# Editing a nanobody against a Thalassovita diguanylate cyclase

Target, diguanylate cyclase from Thalassovita: MNTQDMRAELNDALGRHAAWKIRLREAAISKETDLPVDMIKRDDCCKFGKWLQALPAETRNSTEAQTVQDLHAKFHSVAGNVAEQIAAGQIDGALAALDGQVYKTSSDSLARAVTHWRTSLHR

Starting nanobody binder, numbered sequentially along its chain: EVQLVESGGGLVQAGGSLRLSCAASGFTFSKYIATWYRQAPGKEREWVAAIISEPSTDYADSVKGRFTISRDNSKNTVYLQMNSLKPEDTAVYYCNVEHKYSPGNEDGYWGQGTQVTVSS

Predicted starting complex, target first:
């Protein structure tokens, strides 16, 4: 896989993971009944997670890739906990969590790590 | 089968406006997040704006206050109203849809793109 393709995938991941905030807010507002909490909590169900697992071992084991994998899993855990609150009918708690520091830190940390990895790639 | 067709691109002077459309078929539009991306020659594709419903929208910092994303579910169409256009906005603009809550369906659908050219 060439560095241009890797940078494209990292850019797409930034947008897709940023969109989880509006996805979860809409689910809370609409009191969504078909929210797939278990899939949202997992880091291996999304396109980016599958892409990370498919990378060659030497790429996957780099410091940048490992940092992104760890923060990606943490982000999905945080987002999944919000989804769990929505599914349990705890709407006010879910909305507060989306605007809270734990969610913001997990989202921002992932975005910074993905951006750092993309920048470390040359071409 | 899902099809996306972008339209509304063209040549416009800096400071001008364009309205892009993305017409979709073959799915229940309300279950999808719609996203505009753009790509200038020699650059990486960048995310521009996303919508589930009004007011559930988000924008890249570079376009906030200038671009407005909207949707009309009765027409299965997403719009991007682009105001105060700058030469830096020159790119091919792509529409993408993905299922809004199912991570395993993030493989989504893409349109062919529409060219926006902003001259100084």

All structures and outcomes here are computed predictions, untested by experiment.

## E106L

Q: How does E106L affect predicted binding relative to the template, the best design so far?

A: The mutant probably underperforms it. The binder's Glu106, in CDR3, only grazes target Lys47, yet with leucine the complex cannot be modelled confidently. A negative charge may suit this lysine-bearing patch better than a hydrocarbon does.

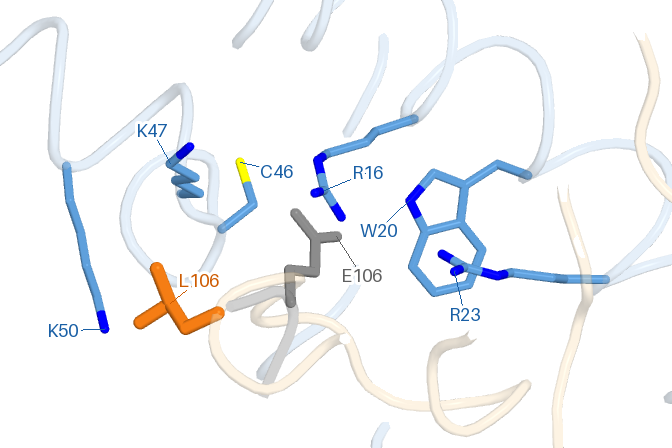
E106L near target Arg16, Lys47 and Lys50, with the old side chain gray, the new one orange and target residues blue. Only one of the repeated predictions is pictured each time, with dashes for its possible hydrogen bonds; the discussion ignores those that don't recur across predictions.

## I33T+H99I

Q: Does I33T+H99I leave predicted binding unchanged?

A: No, it goes down. In the template, Ile33 of CDR1 rests against target Ile22 and Arg23, while His99 of CDR3 brushes Arg23. The mutant has no reliable placement. Smaller, polar threonine may cover that surface poorly, but either edit could be responsible.

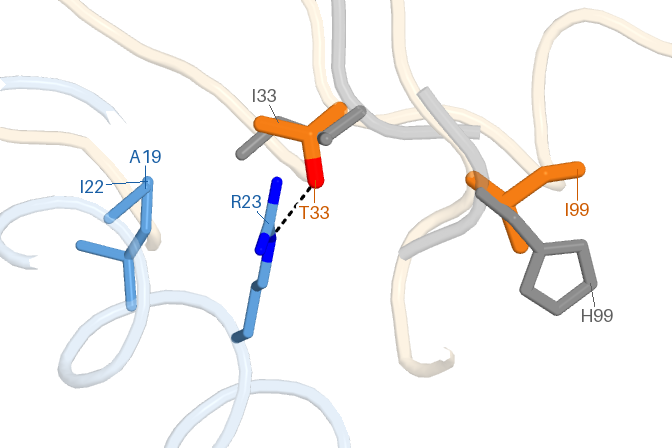
I33T+H99I with target Ala19, Ile22 and Arg23.

## I52D

Q: Is I52D a predicted upgrade over the template?

A: No, it is a large downgrade. The binder's Ile52, in CDR2, lies against target Ile22, Arg23 and Glu26, and aspartate leaves the binding arrangement uncertain. It plausibly removes hydrophobic packing while bringing a negative charge close to Glu26.

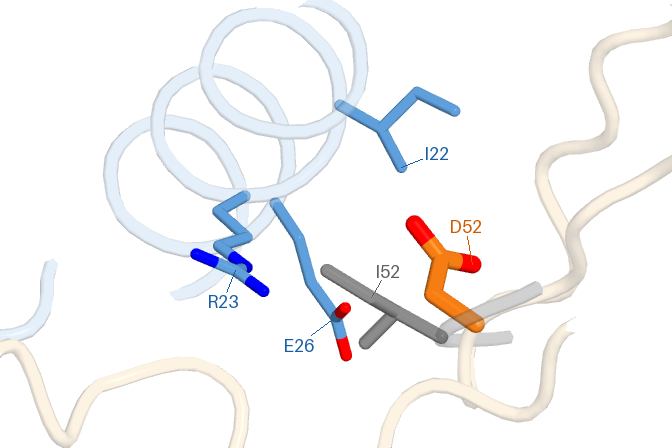
I52D with target Ile22, Arg23 and Glu26.

## I33L

Q: What does I33L do to predicted affinity?

A: Affinity increases. In CDR1, Leu33 keeps isoleucine's contact with target Ile22 but loses the one with Arg23, which now hydrogen-bonds to the backbone of binder His99. Leucine is equally large but branches farther from the backbone, which may let the neighboring loop settle better. I33L joins the template.

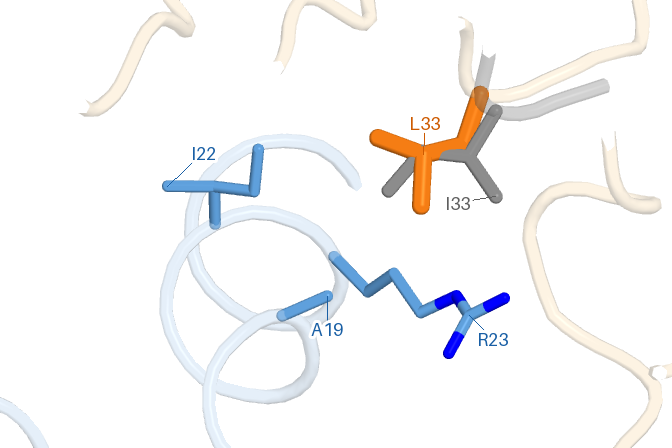
I33L with target Ala19, Ile22 and Arg23.

## A50W+E106Q

Q: Is A50W+E106Q expected to increase affinity?

A: No, a large decrease is expected, and no dependable complex emerges. The template's Ala50, in CDR2, just reaches target Ile22, so tryptophan may be too bulky. Its Glu106, in CDR3, now sits against target Cys46 and makes backbone-involving hydrogen bonds with Arg16 and Lys47. Glutamine removes its charge, as leucine does, but the two edits cannot be separated.

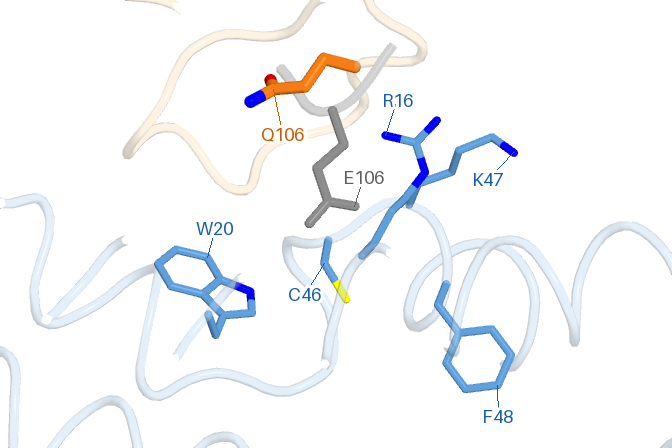
E106Q with target Arg16, Cys46 and Lys47.

## G108D

Q: Would G108D strengthen the modelled grip on the target?

A: No, it stays roughly where it is. Gly108, in CDR3, has no lasting target contact, whereas aspartate forms a salt bridge with target Arg16. Binder Glu44 also gains contact with target Asn11, but the His99 backbone bond to target Arg23 disappears, perhaps offsetting the gains. The template stands.

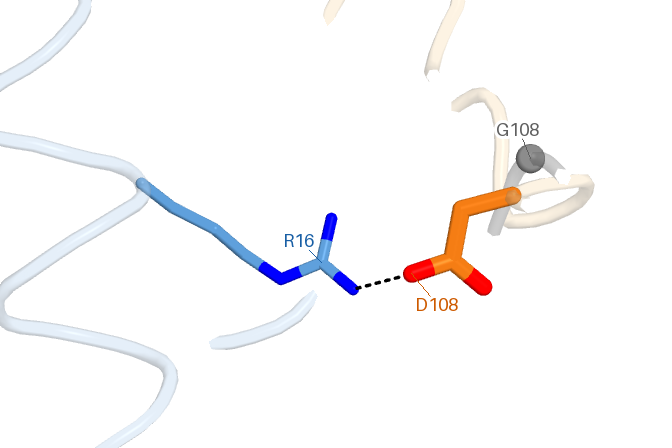
G108D with target Arg16.

## S56N

Q: How does S56N compare with the template in predicted binding?

A: It probably outperforms it. Ser56, in CDR2, touches and hydrogen-bonds to target Glu26. Asparagine keeps that bond, adds one to the backbone of target Ile22, and leans on Ile22 and Arg25. The longer amide's reach seems to outweigh two lost contacts, binder Asp58 with Ile22 and binder Tyr101 with Arg23. S56N is carried forward.

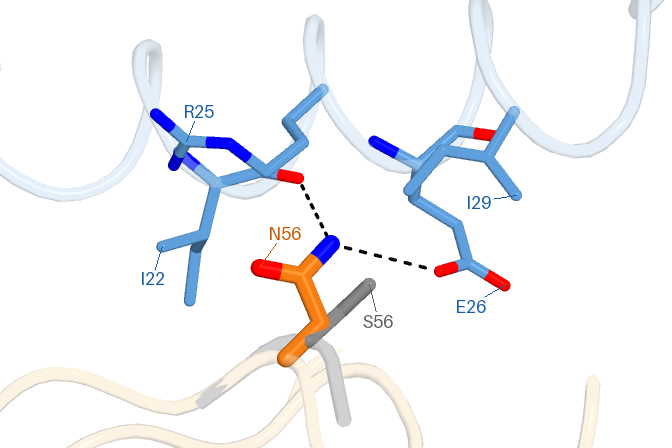
S56N with target Ile22, Arg25 and Glu26.

## G104T

Q: Does G104T leave predicted binding unchanged?

A: Yes, essentially. At this CDR3 position, both glycine and threonine merely skim target Met39, Cys45 and Lys50. Binder Pro103 trades target Cys46 for Pro36, and binder Asn56 loses its bond to target Glu26. Contacts shift without evident benefit, and the template stays.

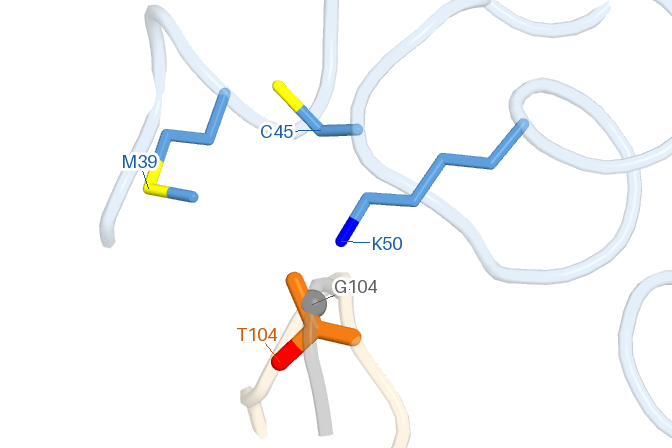
G104T with target Met39, Cys45 and Lys50.

## L33F+H99F

Q: Is L33F+H99F a predicted upgrade over the template?

A: No, it is a steep downgrade, with no trustworthy docking arrangement. The template's Leu33, in CDR1, meets target Ile22, and the backbone of His99, in CDR3, bonds to target Arg23. Two phenyl rings may crowd this stretch of helix, though their separate effects are unknown.

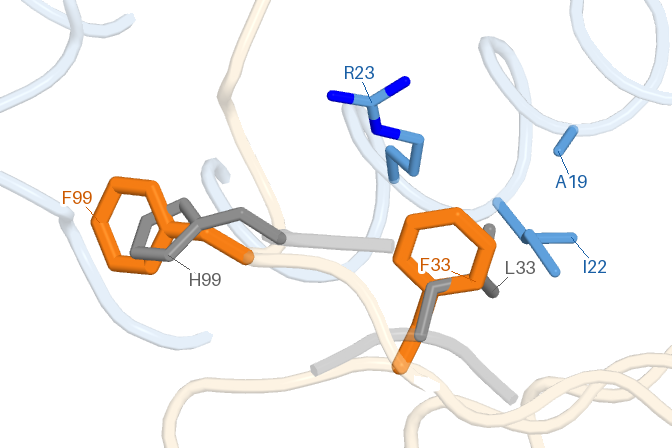
L33F+H99F with target Ala19, Ile22 and Arg23.

## Y101T+D107A

Q: What do the CDR3 edits Y101T+D107A do to predicted affinity?

A: Affinity decreases sharply. Tyr101 spreads over target Ala27, Glu32 and Leu35, while threonine makes only glancing contacts. Asp107 forms salt bridges with target Arg16 and Lys47, which alanine cannot. The binder's Arg45 also loses its bridge to target Asp12. New hydrogen bonds to target Arg23 and Arg25 apparently cannot make up for these combined losses.

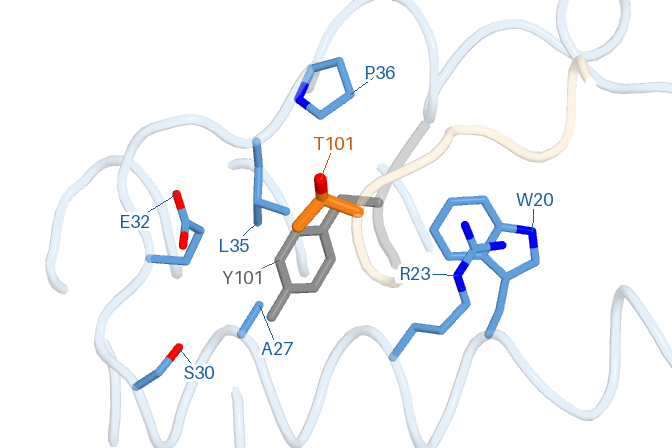
Y101T with target Arg23, Ala27, Glu32 and Leu35.

## N56K+T57W

Q: Is N56K+T57W expected to increase affinity?

A: No, a large decrease is expected, and the mutant's position on the target is unresolved. In CDR2, Asn56 bonds to target Ile22 and Glu26, while Thr57 lightly touches Ile22. Lysine might be repelled by target Arg25, or tryptophan might not fit.

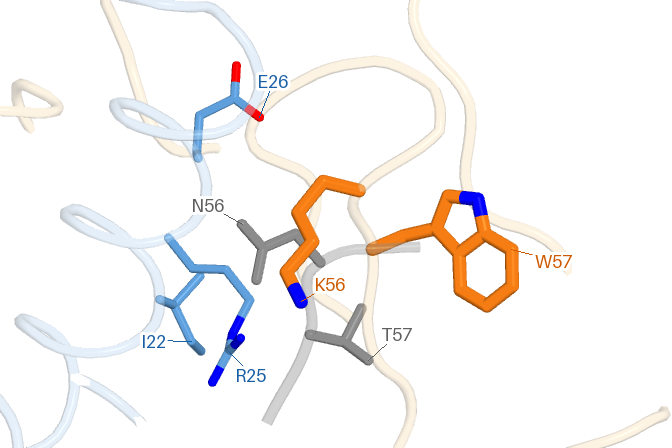
N56K+T57W with target Ile22, Arg25 and Glu26.

## N56L

Q: Would N56L strengthen the modelled grip?

A: No, it stays about level. Leucine gives up this CDR2 position's hydrogen bonds but nestles against target Arg25 and Glu26. Binder Ser53 loses its bond to Glu26, while binder Lys100 and Tyr101 gain contacts there. Packing and rearrangement seem able to replace the amide's bonds. The template keeps asparagine.

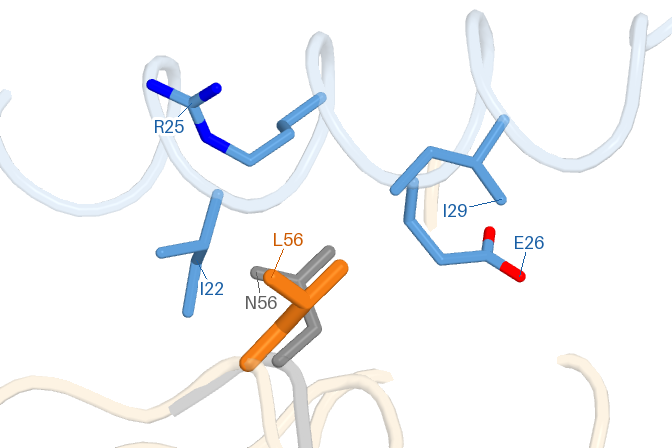
N56L with target Ile22, Arg25 and Glu26.

## G104T+G108D

Q: How does G104T+G108D compare with the template in predicted binding?

A: It probably outperforms it, although neither CDR3 edit helps alone in the earlier mutants. Asp108 again bridges to target Arg16, and Thr104 extends glycine's light contacts to target Cys46 and Lys47. Binder Leu33 and the Ser102 backbone engage target Arg23, although the bridge from binder Arg45 to target Asp12 is lost. Replacing two flexible glycines may steady the loop. Both edits enter the template.

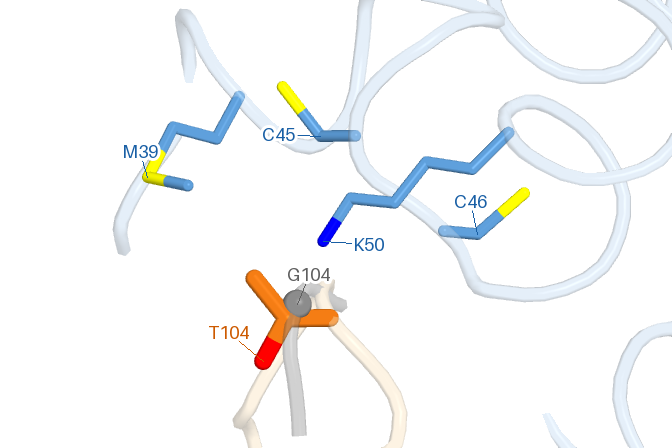
G104T with target Met39, Cys45, Cys46 and Lys50.

## T104V+D108F

Q: Does T104V+D108F leave predicted binding unchanged?

A: No, it goes down. In CDR3, valine lacks threonine's hydroxyl and no longer brushes target Cys46 or Lys47. Phenylalanine forfeits the bridge to target Arg16 and finds no steady partner. Binder Asn105 also releases target Lys47, and binder Pro103 leaves target Pro36. This charged region appears to prefer the polar pair.

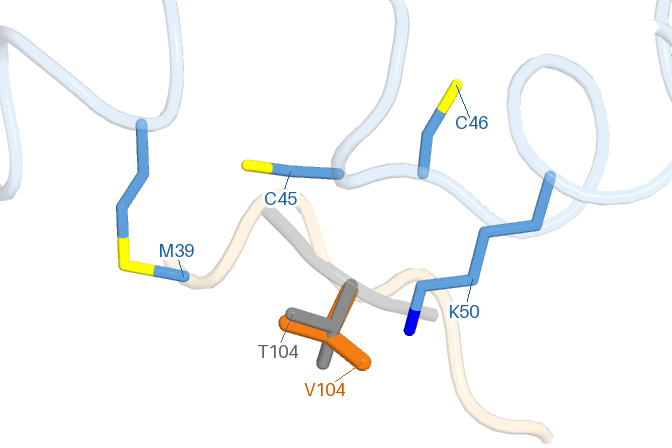
T104V with target Met39, Cys45, Cys46 and Lys50.

## H99P+D107F

Q: Is H99P+D107F a predicted upgrade over the template?

A: Yes, it is an upgrade. In CDR3, histidine and proline at 99 both only graze target Arg23. Asp107 has no stable target contact in this template, and neither does phenylalanine. Contacts do not explain the gain; proline may stiffen the loop, but neither edit is tested alone. Both are kept.

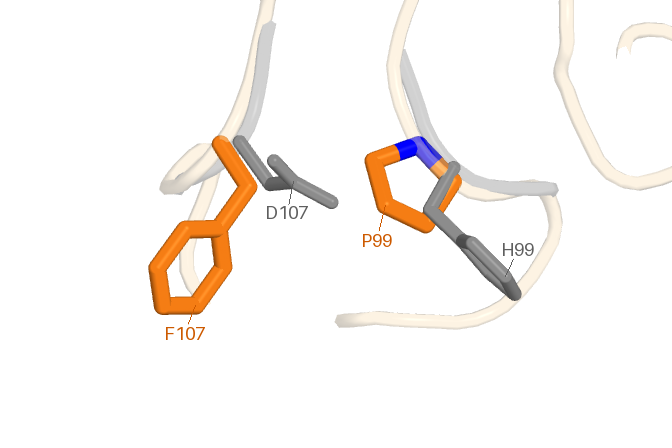
H99P+D107F, with no target residue close enough to be drawn.

## What the predictions favor

The best design carries I33L+S56N+H99P+G104T+D107F+G108D. It is confidently modelled and predicted to bind far better than the start.

Final binder: EVQLVESGGGLVQAGGSLRLSCAASGFTFSKYLATWYRQAPGKEREWVAAIISEPNTDYADSVKGRFTISRDNSKNTVYLQMNSLKPEDTAVYYCNVEPKYSPTNEFDYWGQGTQVTVSS

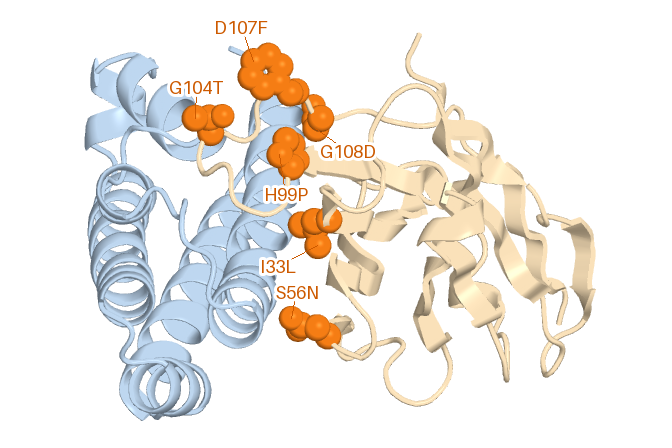
The final complex, with the target pale blue, the binder pale orange and side chains that differ from the start as orange spheres.

Against target Ile22 and Arg23, the predictions favor medium-sized hydrophobic side chains: leucine at binder position 33 and isoleucine at 52. Near target Arg25 and Glu26, asparagine at binder position 56 beats serine, and leucine does about as well as asparagine.

In the modelled CDR3, Tyr101's ring covers target Ala27, Glu32 and Leu35, and Pro103 sits against target Trp20, Pro36, Met39 and Ile40. Acidic side chains suit the target's basic patch, with binder Glu98 and Asp108 pairing with Arg16, and Glu106 with Lys50. Asp108 helps in combination with Thr104, and the Pro99 and Phe107 pair helps without firm contacts of its own.

The predictions argue against aspartate at binder position 52 and leucine at 106. Less certainly, since these edits come in pairs, they discourage bulky aromatics at 33, 50, 57, 99 and 108, lysine at 56, and shrinking Tyr101.